Our target was nuclear transport factor 2, the protein that carries Ran into the nucleus. The site was a patch of strands and adjoining loops, where hydrophobic side chains lay among polar and charged ones.

The target sequence: MADKWLTTDEIEDNARSFIKHYYQVFDNDRPAVYKFYRDNSMMLWDTTPCHGATSIAEKLTSLPLPKVLHHIQGFDAMPSNDEGGVLVLVKGVLLRGETEPAMKFVQSFQLLPDGDGYFIFNDIFRMH

The starting design, a helical minibinder of 64 residues: SFEELLEKLLEFFRYILKNISEDKAESIVLSIVDKFGFTFDEKVEVVDTLFDAIEEYFDEQENQ

Backbone model:
């Protein structure tokens, strides 16, 4: 019944919590990242498309990144639809072990409600 | 030492931040991280320390 818009503060708080949790899992337990995705999720990783949680997990775990850390510089968040979806844009720096250059990145997520939390419906990652 | 180098880098950035953009300062940090042969943990500390200092400086300018 209450098809409610999130307030600006709720959107920001939800996005911040998601970002912290997602990158903590990515950086420390990358095989577990698939839990953020569903069969209908899609990811573009540096222009390479991956469809569904299985393909996304295979892509992320196959990356030649023995050590990784996302240093988050900032984010923006706004409603993506009128049903509780949240569009998130993240900017930061990706540290890629000892021999690879550190790179600026941008990443966008469309988050859709899933119980009391979210799953990632769309994900775009670019290094630059 | 690494700690001594990091202190000198902070002083260097304190000097130059008055005259460069946030984006330029960040690019300089990334160049330093690539050139100095740091271990991964050292790269993390350099980036965390210097980017936080840069962000703090420009946030203070915004609140003027």
């Amino acid at each position: 019944m209450a098809d409610k818009w999130l307030t600006t503060d709720e959107i920001e708080d939800n996005a911040r919590s998601f970002i912290k949790h997602y990158y903590q899992v990515f950086d420390n337990d990358r095989p577990a990242v698939y839990k953020f995705y569903r069969d209908n999720s899609m990811m573009l990783w540096d222009t390479t498309p991956c469809h569904g949680a299985t393909s996304i997990a295979e892509k992320l775990t196959s990356l030649p990144l023995p050590k990784v850390l996302h240093h988050i510089q900032g984010f923006d968040a706004m409603p993506s639809n009128d049903e509780g979806g949240v569009l998130v844009l993240v900017k930061g720096v990706l540290l890629r072990g000892e021999t690879e250059p550190a790179m600026k990145f941008v990443q966008s997520f469309q988050l859709l409600p899933d119980g009391d939390g979210y799953f990632i419906f769309n994900d775009i990652f670019r290094m630059h | 030492s690494f700690e001594e180098l990091l202190e000198k880098l902070l002083e260097f950035f304190r000097y130059i931040l008055k005259n460069i953009s946030e984006d330029k300062a960040e690019s300089i940090v990334l160049s330093i991280v690539d050139k100095f042969g740091f271990t991964f943990d050292e790269k993390v500390e350099v980036v965390d320390t210097l980017f936080d200092a840069i962000e703090e400086y420009f946030d203070e300018q915004e609140n003027q």

Every structure and outcome here was computed rather than measured, so each ranking is a prediction about binding.

The binder faced the site with its second and third helices. Helix 2 reached target Gln73, Val93 and the stretch from Pro101 to Lys104, while helix 3 lay across target Leu69, His71, Leu95 and the loop at Gly97. Throughout, residues numbered 67 or above are the target's, and lower numbers are the binder's. Each variant was made from, and compared with, the best design so far, which we'll call the template.

## Variant 1

D23Y with F51N ranked far lower than the starting design, and the complex could not be modelled reliably. Phe51, on helix 3, had rested against target His71, Gln73 and Val93, whereas Asp23 had only grazed Lys104. Losing hydrophobic cover at position 51 seemed the likelier cause, though the substitutions were not separated.

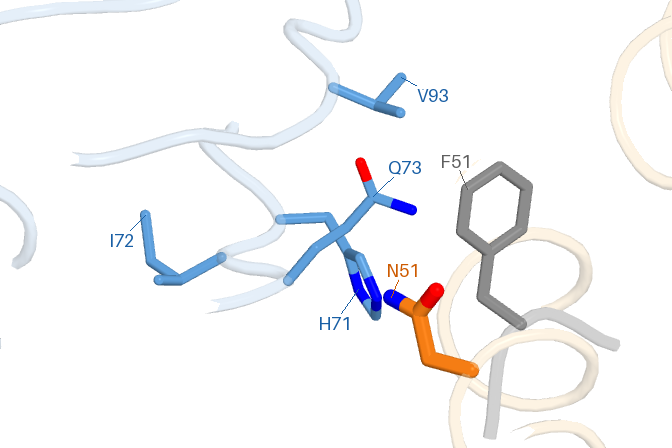
F51N laid onto the template's pose, with the old side chain gray, the new one orange, and target His71, Gln73 and Val93 blue. Only one of the repeated predictions is pictured each time, with dashes for its possible hydrogen bonds; the discussion ignores those that don't recur across predictions.

## Variant 2

F38Y, K43R and D48E together ranked higher and became the template. Lys43 had hydrogen-bonded to the backbone of target Gly97 and Glu98; arginine, with its longer reach, bonded to Gly97 and Glu100. Glu48 gave up the aspartate's hydrogen bond to His71, and Tyr38, in a binder loop, just brushed Glu98. No single substitution could claim the gain.

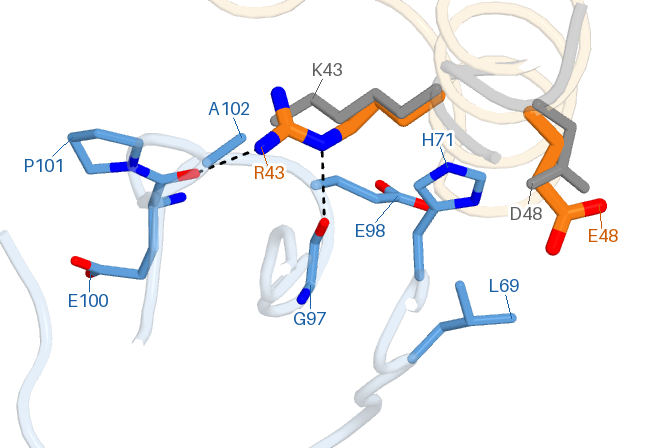
K43R and D48E with target Leu69, His71, Gly97, Glu98 and Glu100.

## Variant 3

Next came F40E, R43F and E55A, which ranked much worse and left the binder's placement uncertain. All three sat on helix 3. Phe40 had nestled among target Lys67, Val68, Leu69, Leu95 and Gly97, a partly hydrophobic setting probably ill suited to a carboxylate. The other substitutions removed side chains that had hydrogen-bonded to the target loop and His71.

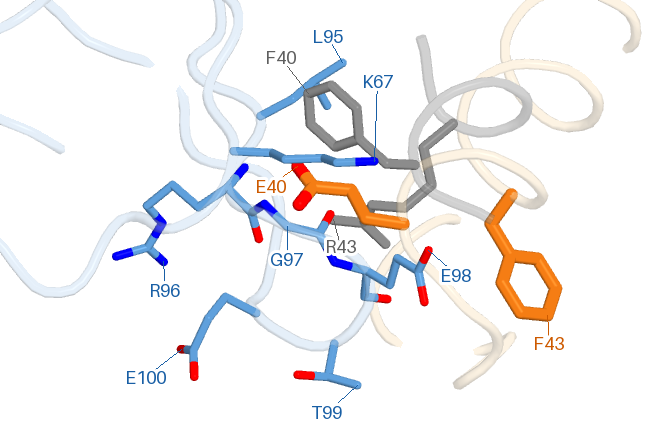
F40E and R43F laid onto the template's pose, near target Lys67, Leu95, Gly97 and Glu100.

## Variant 4

Pairing D34M with F40E also ranked far lower, with no dependable pose. Asp34, on helix 2, had touched target Pro101 and hydrogen-bonded to the Ala102 backbone, a role methionine fills poorly. Arg43 was intact this time, so keeping it was not enough to hold the modelled interface.

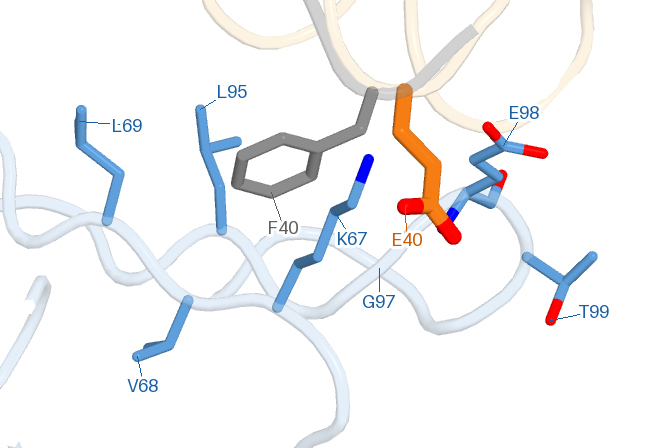
F40E laid onto the template's pose, among target Lys67, Val68, Leu69 and Leu95.

## Variant 5

With D34N and D41E, the design ranked better, and both were carried forward. Asn34 kept the contacts with target Pro101 and Ala102 while shedding a negative charge near an acidic loop. Asp41 had lacked a steady partner, but the longer glutamate formed a salt bridge with Lys67, despite lying near the like-charged Glu98. Either change could have helped.

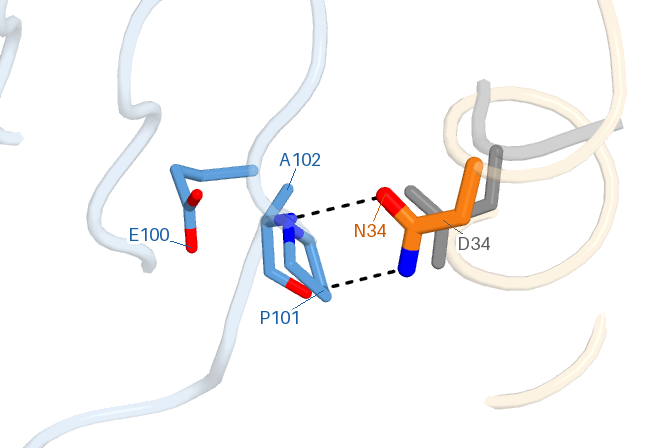
D34N beside target Glu100, Pro101 and Ala102.

## Variant 6

K24Q and A53I left the ranking essentially unchanged, so the template stayed. These positions, on helices 2 and 3, made no lasting contact with the target before or after.

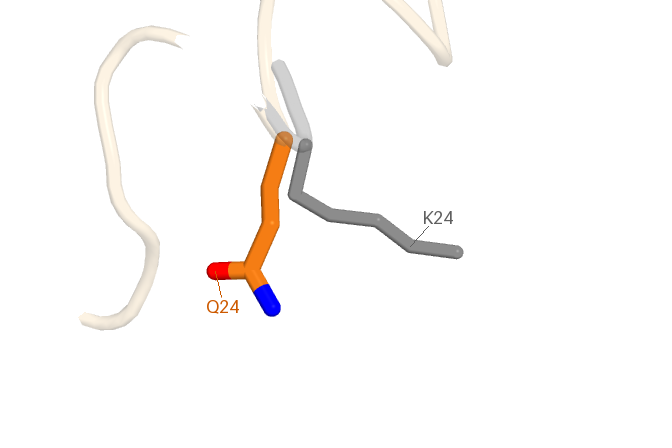
K24Q, with no target residue close enough to draw.

## Variant 7

The combination of E26Y, E41N and V47I ranked worse. Glu26, on helix 2, had made a hydrogen bond to target Gln73 and a salt bridge with Lys104; tyrosine merely skimmed Gln73. Asn41 lost the bridge to Lys67, and Ile47 kept His71 and Leu95 but lost Val93. Giving up both charge pairs plausibly hurt, although altered packing may have contributed.

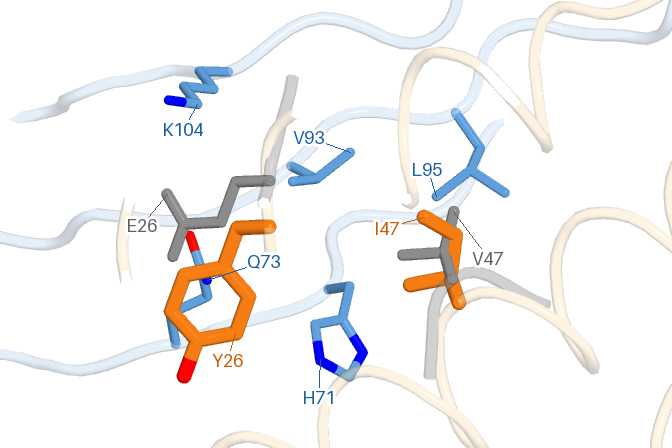
V47I and E26Y with target His71, Gln73, Val93, Leu95 and Lys104.

## Variant 8

D23E plus R43K ranked about level with the template and was not kept. Asp23, on helix 2, had by now formed a salt bridge with target Lys104, which glutamate reduced to a glancing contact. Lys43 again bonded to the backbone of Gly97 and Glu98, suggesting that either long, positive side chain suited this acidic loop.

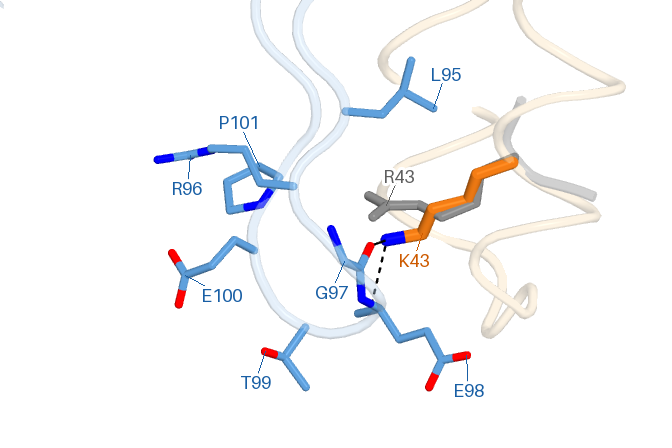
R43K against the target loop around Gly97, Glu98 and Glu100.

## Variant 9

Three neighbouring substitutions, N19F, I20V and S21T, ranked about the same and were set aside. They lay at the end of helix 1 and in the following loop, where neither old nor new residues engaged the target.

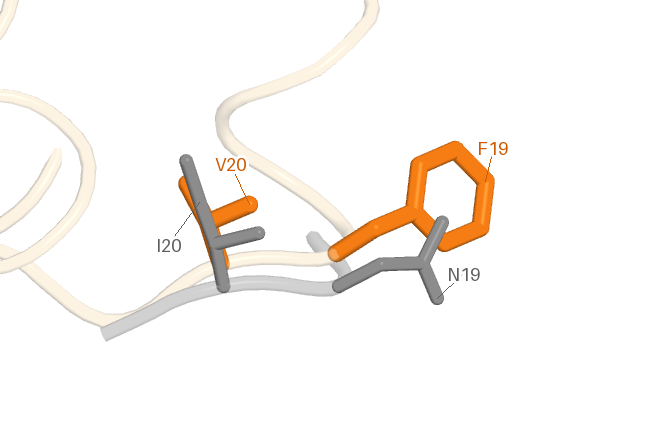
N19F and I20V, with no target residue within drawing distance.

## Variant 10

N34K, F51L and D52L ranked lower. Lys34 lost both the packing against target Pro101 and the hydrogen bond to Ala102. Leu51 still met His71 and Val93 but no longer reached Gln73, while position 52 only grazed His71 either way. That left two main suspects, positions 34 and 51.

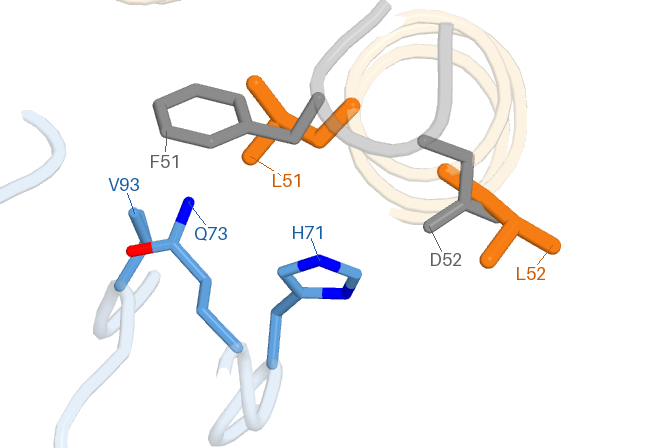
F51L and D52L near target His71, Gln73 and Val93.

## Variant 11

The variant carrying F40L, R43H and D52E ranked far worse and yielded no trustworthy complex. Leucine kept position 40 hydrophobic but lacked the broad ring that had spanned target Leu69, Leu95 and their neighbours. Histidine, shorter than arginine and mostly neutral, may have served the loop poorly. Asp52 had had little contact to lose.

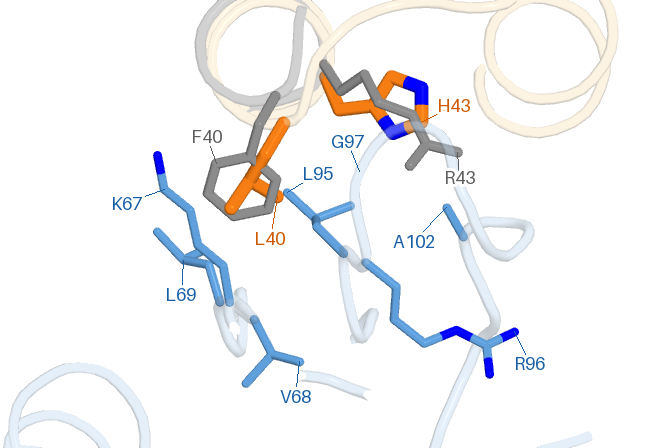
F40L and R43H with target Lys67, Leu69, Leu95 and Gly97.

## Variant 12

E41D and R43V ranked far lower, again without a reliable placement. Aspartate shortened the side chain that had reached target Lys67. Valine could offer neither arginine's charge nor its side-chain hydrogen bonds to the backbone of Gly97 and Glu100.

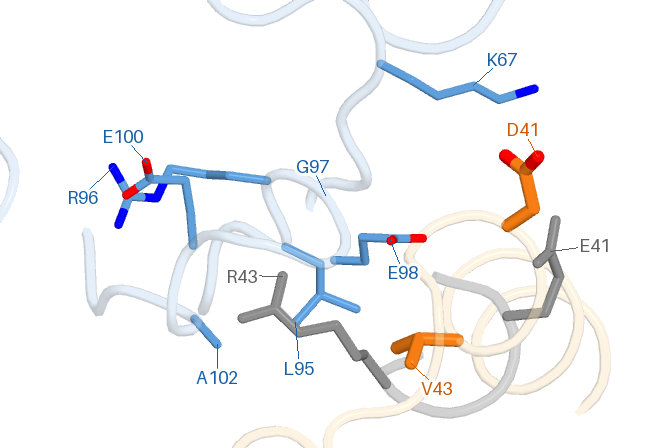
R43V and E41D near target Lys67, Gly97, Glu98 and Glu100.

## Variant 13

Combining D23S, N34L and F40E ranked much worse, and no convincing pose emerged. The replaced side chains had supplied the salt bridge to target Lys104, the hydrogen bond to Ala102 and the aromatic packing around Leu69. Glutamate at position 40 had now fared badly with three different sets of companions, making it the common suspect.

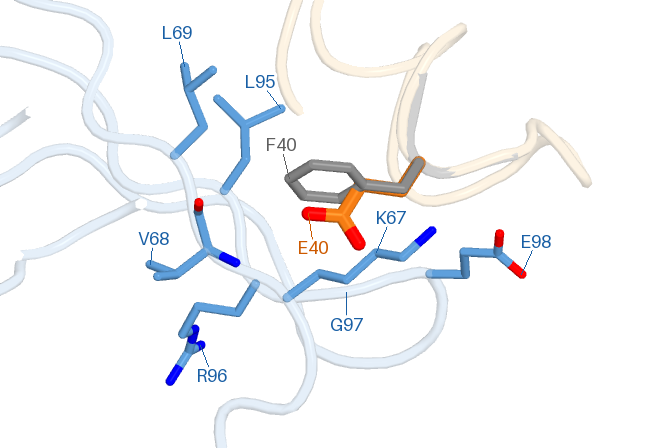
F40E laid onto the template's pose, beside target Lys67, Leu69, Leu95 and Glu98.

## Variant 14

E41D with F51L ranked on a par with the template, which was retained. Asp41 lost the bridge to target Lys67, and Leu51 lost Gln73 but held His71 and Val93. Meanwhile, binder Leu30 and Val44 gained packing against Val93 and Leu95, respectively. This tolerance pointed back to R43V as the likely problem in variant 12, and more tentatively to N34K in variant 10.

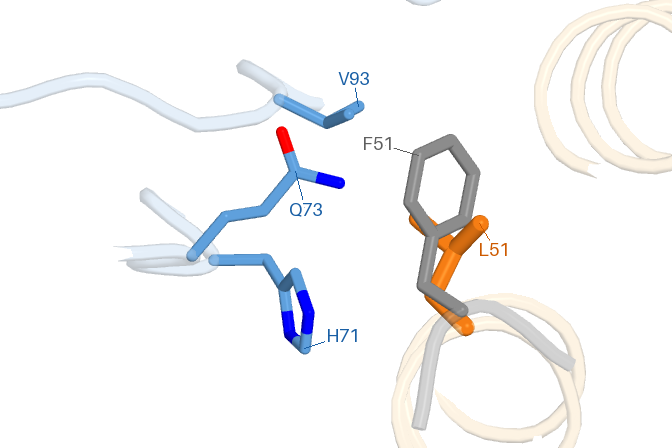
F51L facing target His71, Gln73 and Val93.

## Variant 15

Y38F, V46T and E62A ranked higher and gave us a new template. The restored Phe38 brushed target Glu98 as tyrosine had, and positions 46 and 62, on helix 3, had no steady partner. Elsewhere, binder Leu30 picked up Val93 and Glu55 let go of Gln73. The contacts did not clearly explain the improvement.

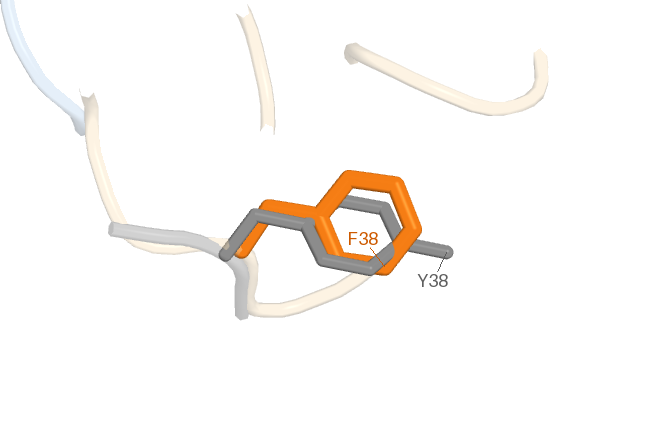
Y38F, with no target residue near enough to show.

## Variant 16

With F40N, E41M and E55D, the design ranked far lower and could not be placed with confidence. In this template, neither Glu41 nor Glu55 had held a steady target contact. Suspicion therefore fell on exchanging Phe40's ring, seated against target Leu69 and Leu95, for a small polar amide.

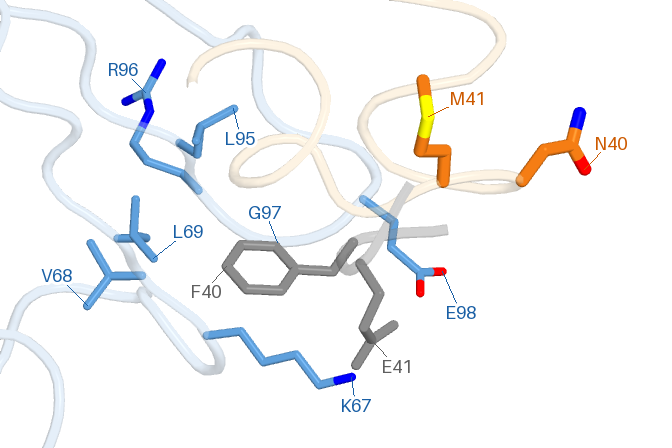
F40N and E41M laid onto the template's pose, near target Lys67, Leu69, Leu95 and Glu98.

## Variant 17

D23N, L30F and F40I ranked much worse, leaving no credible complex. Asparagine removed the charge paired with target Lys104, and phenylalanine added bulk where Leu30, on helix 2, had met Val93. Both could have mattered, but the result echoed variant 11 in hinting that position 40 needed more than hydrophobicity.

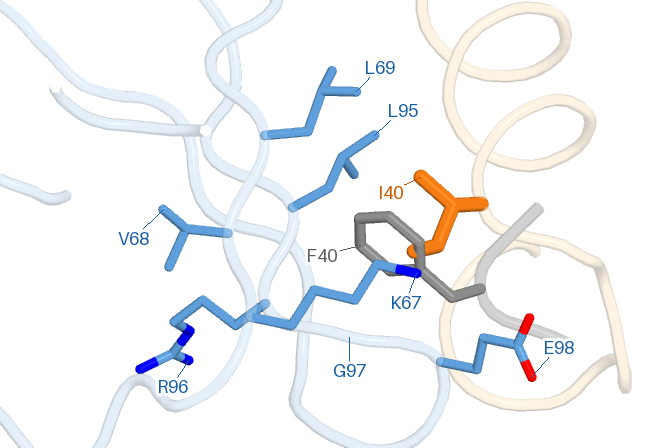
F40I among target Lys67, Val68, Leu69, Leu95 and Gly97.

## Variant 18

E48R and E55A ranked better, and this variant became the template. Arg48 lay against target His71 as glutamate had, and position 55 had no steady contact before or after. The contacts at these positions offered no explanation, though a less negative helix 3 may have suited a site bearing Glu98 and Glu100.

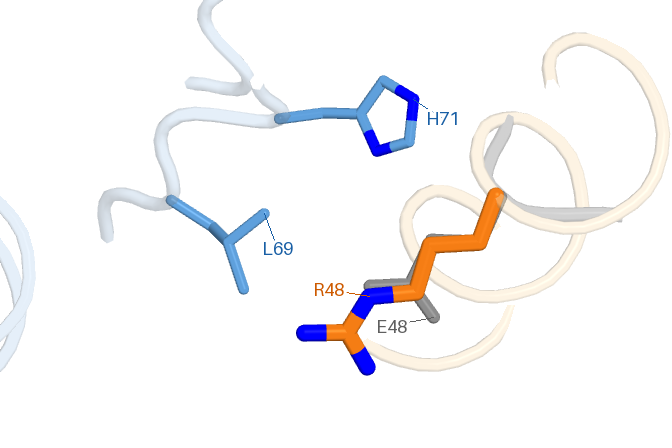
E48R beside target Leu69 and His71.

## Variant 19

S1G, L30I and R48E ranked lower. Leu30 had touched target Val93, Ala102 and Met103, whereas the beta-branched isoleucine touched Val93 and Lys104. The salt bridge from binder Asp23 to Lys104 disappeared, as did Glu26's packing against Lys104 and Val47's against Val93. Glu48 still met His71, and position 1 stayed out of contact. Shifted packing or the restored negative charge could have been responsible.

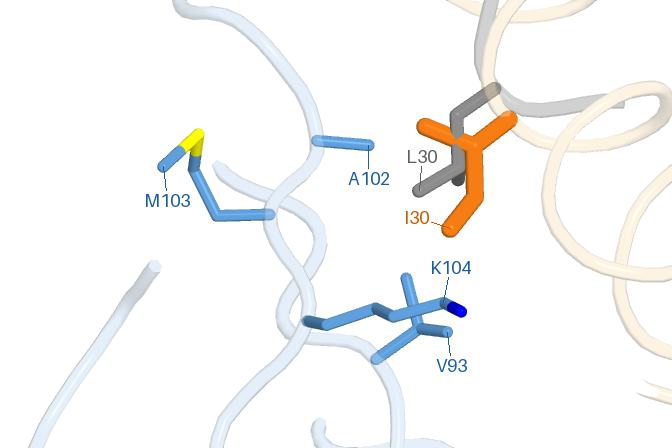
L30I with target Val93, Ala102, Met103 and Lys104.

## The resulting design

The best design overall was variant 18, which ranked far higher than the start and had a confidently predicted interface. It carried D34N, D41E, K43R, V46T, D48R, E55A and E62A.

Its sequence: SFEELLEKLLEFFRYILKNISEDKAESIVLSIVNKFGFTFEERVETVRTLFDAIAEYFDEQANQ

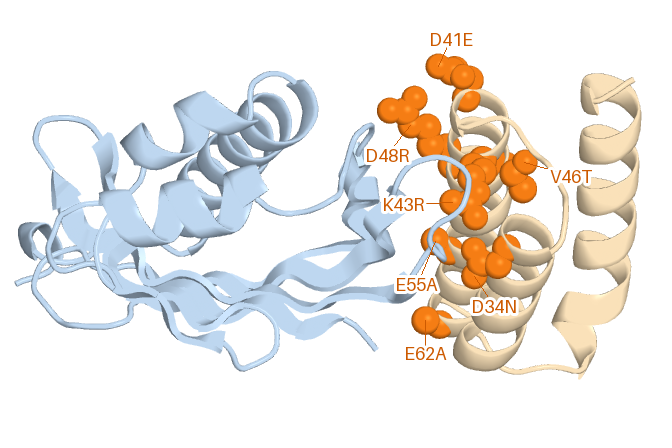
The whole final complex, with the target pale blue, the binder pale orange, and side chains that differ from the start as orange spheres.

So what did this target want? On helix 3, the predictions favored phenylalanine at position 40, against target Lys67, Val68, Leu95 and the Gly97 loop, and arginine or lysine at 43, hydrogen-bonding to that loop's backbone. Val44, Val47 and a hydrophobic residue at 51, phenylalanine or leucine, covered the target's strands. Arg48 beside His71 belonged to the best combination, as did Glu41, although its salt bridge appeared dispensable.

On helix 2, the predictions favored acidic residues at 23 and 26 facing target Lys104, leucine at 30 over Val93, and a short polar side chain such as asparagine at 34 for the Ala102 backbone.

Because substitutions always came in groups, these preferences remained inferences. The predictions argued most consistently against replacing Phe40, even with leucine or isoleucine, and against losing the long, positive side chain at 43. More tentatively, they disfavored a small polar residue at 51, tyrosine at 26, and side chains at 34 that gave up the hydrogen bond to the target's backbone.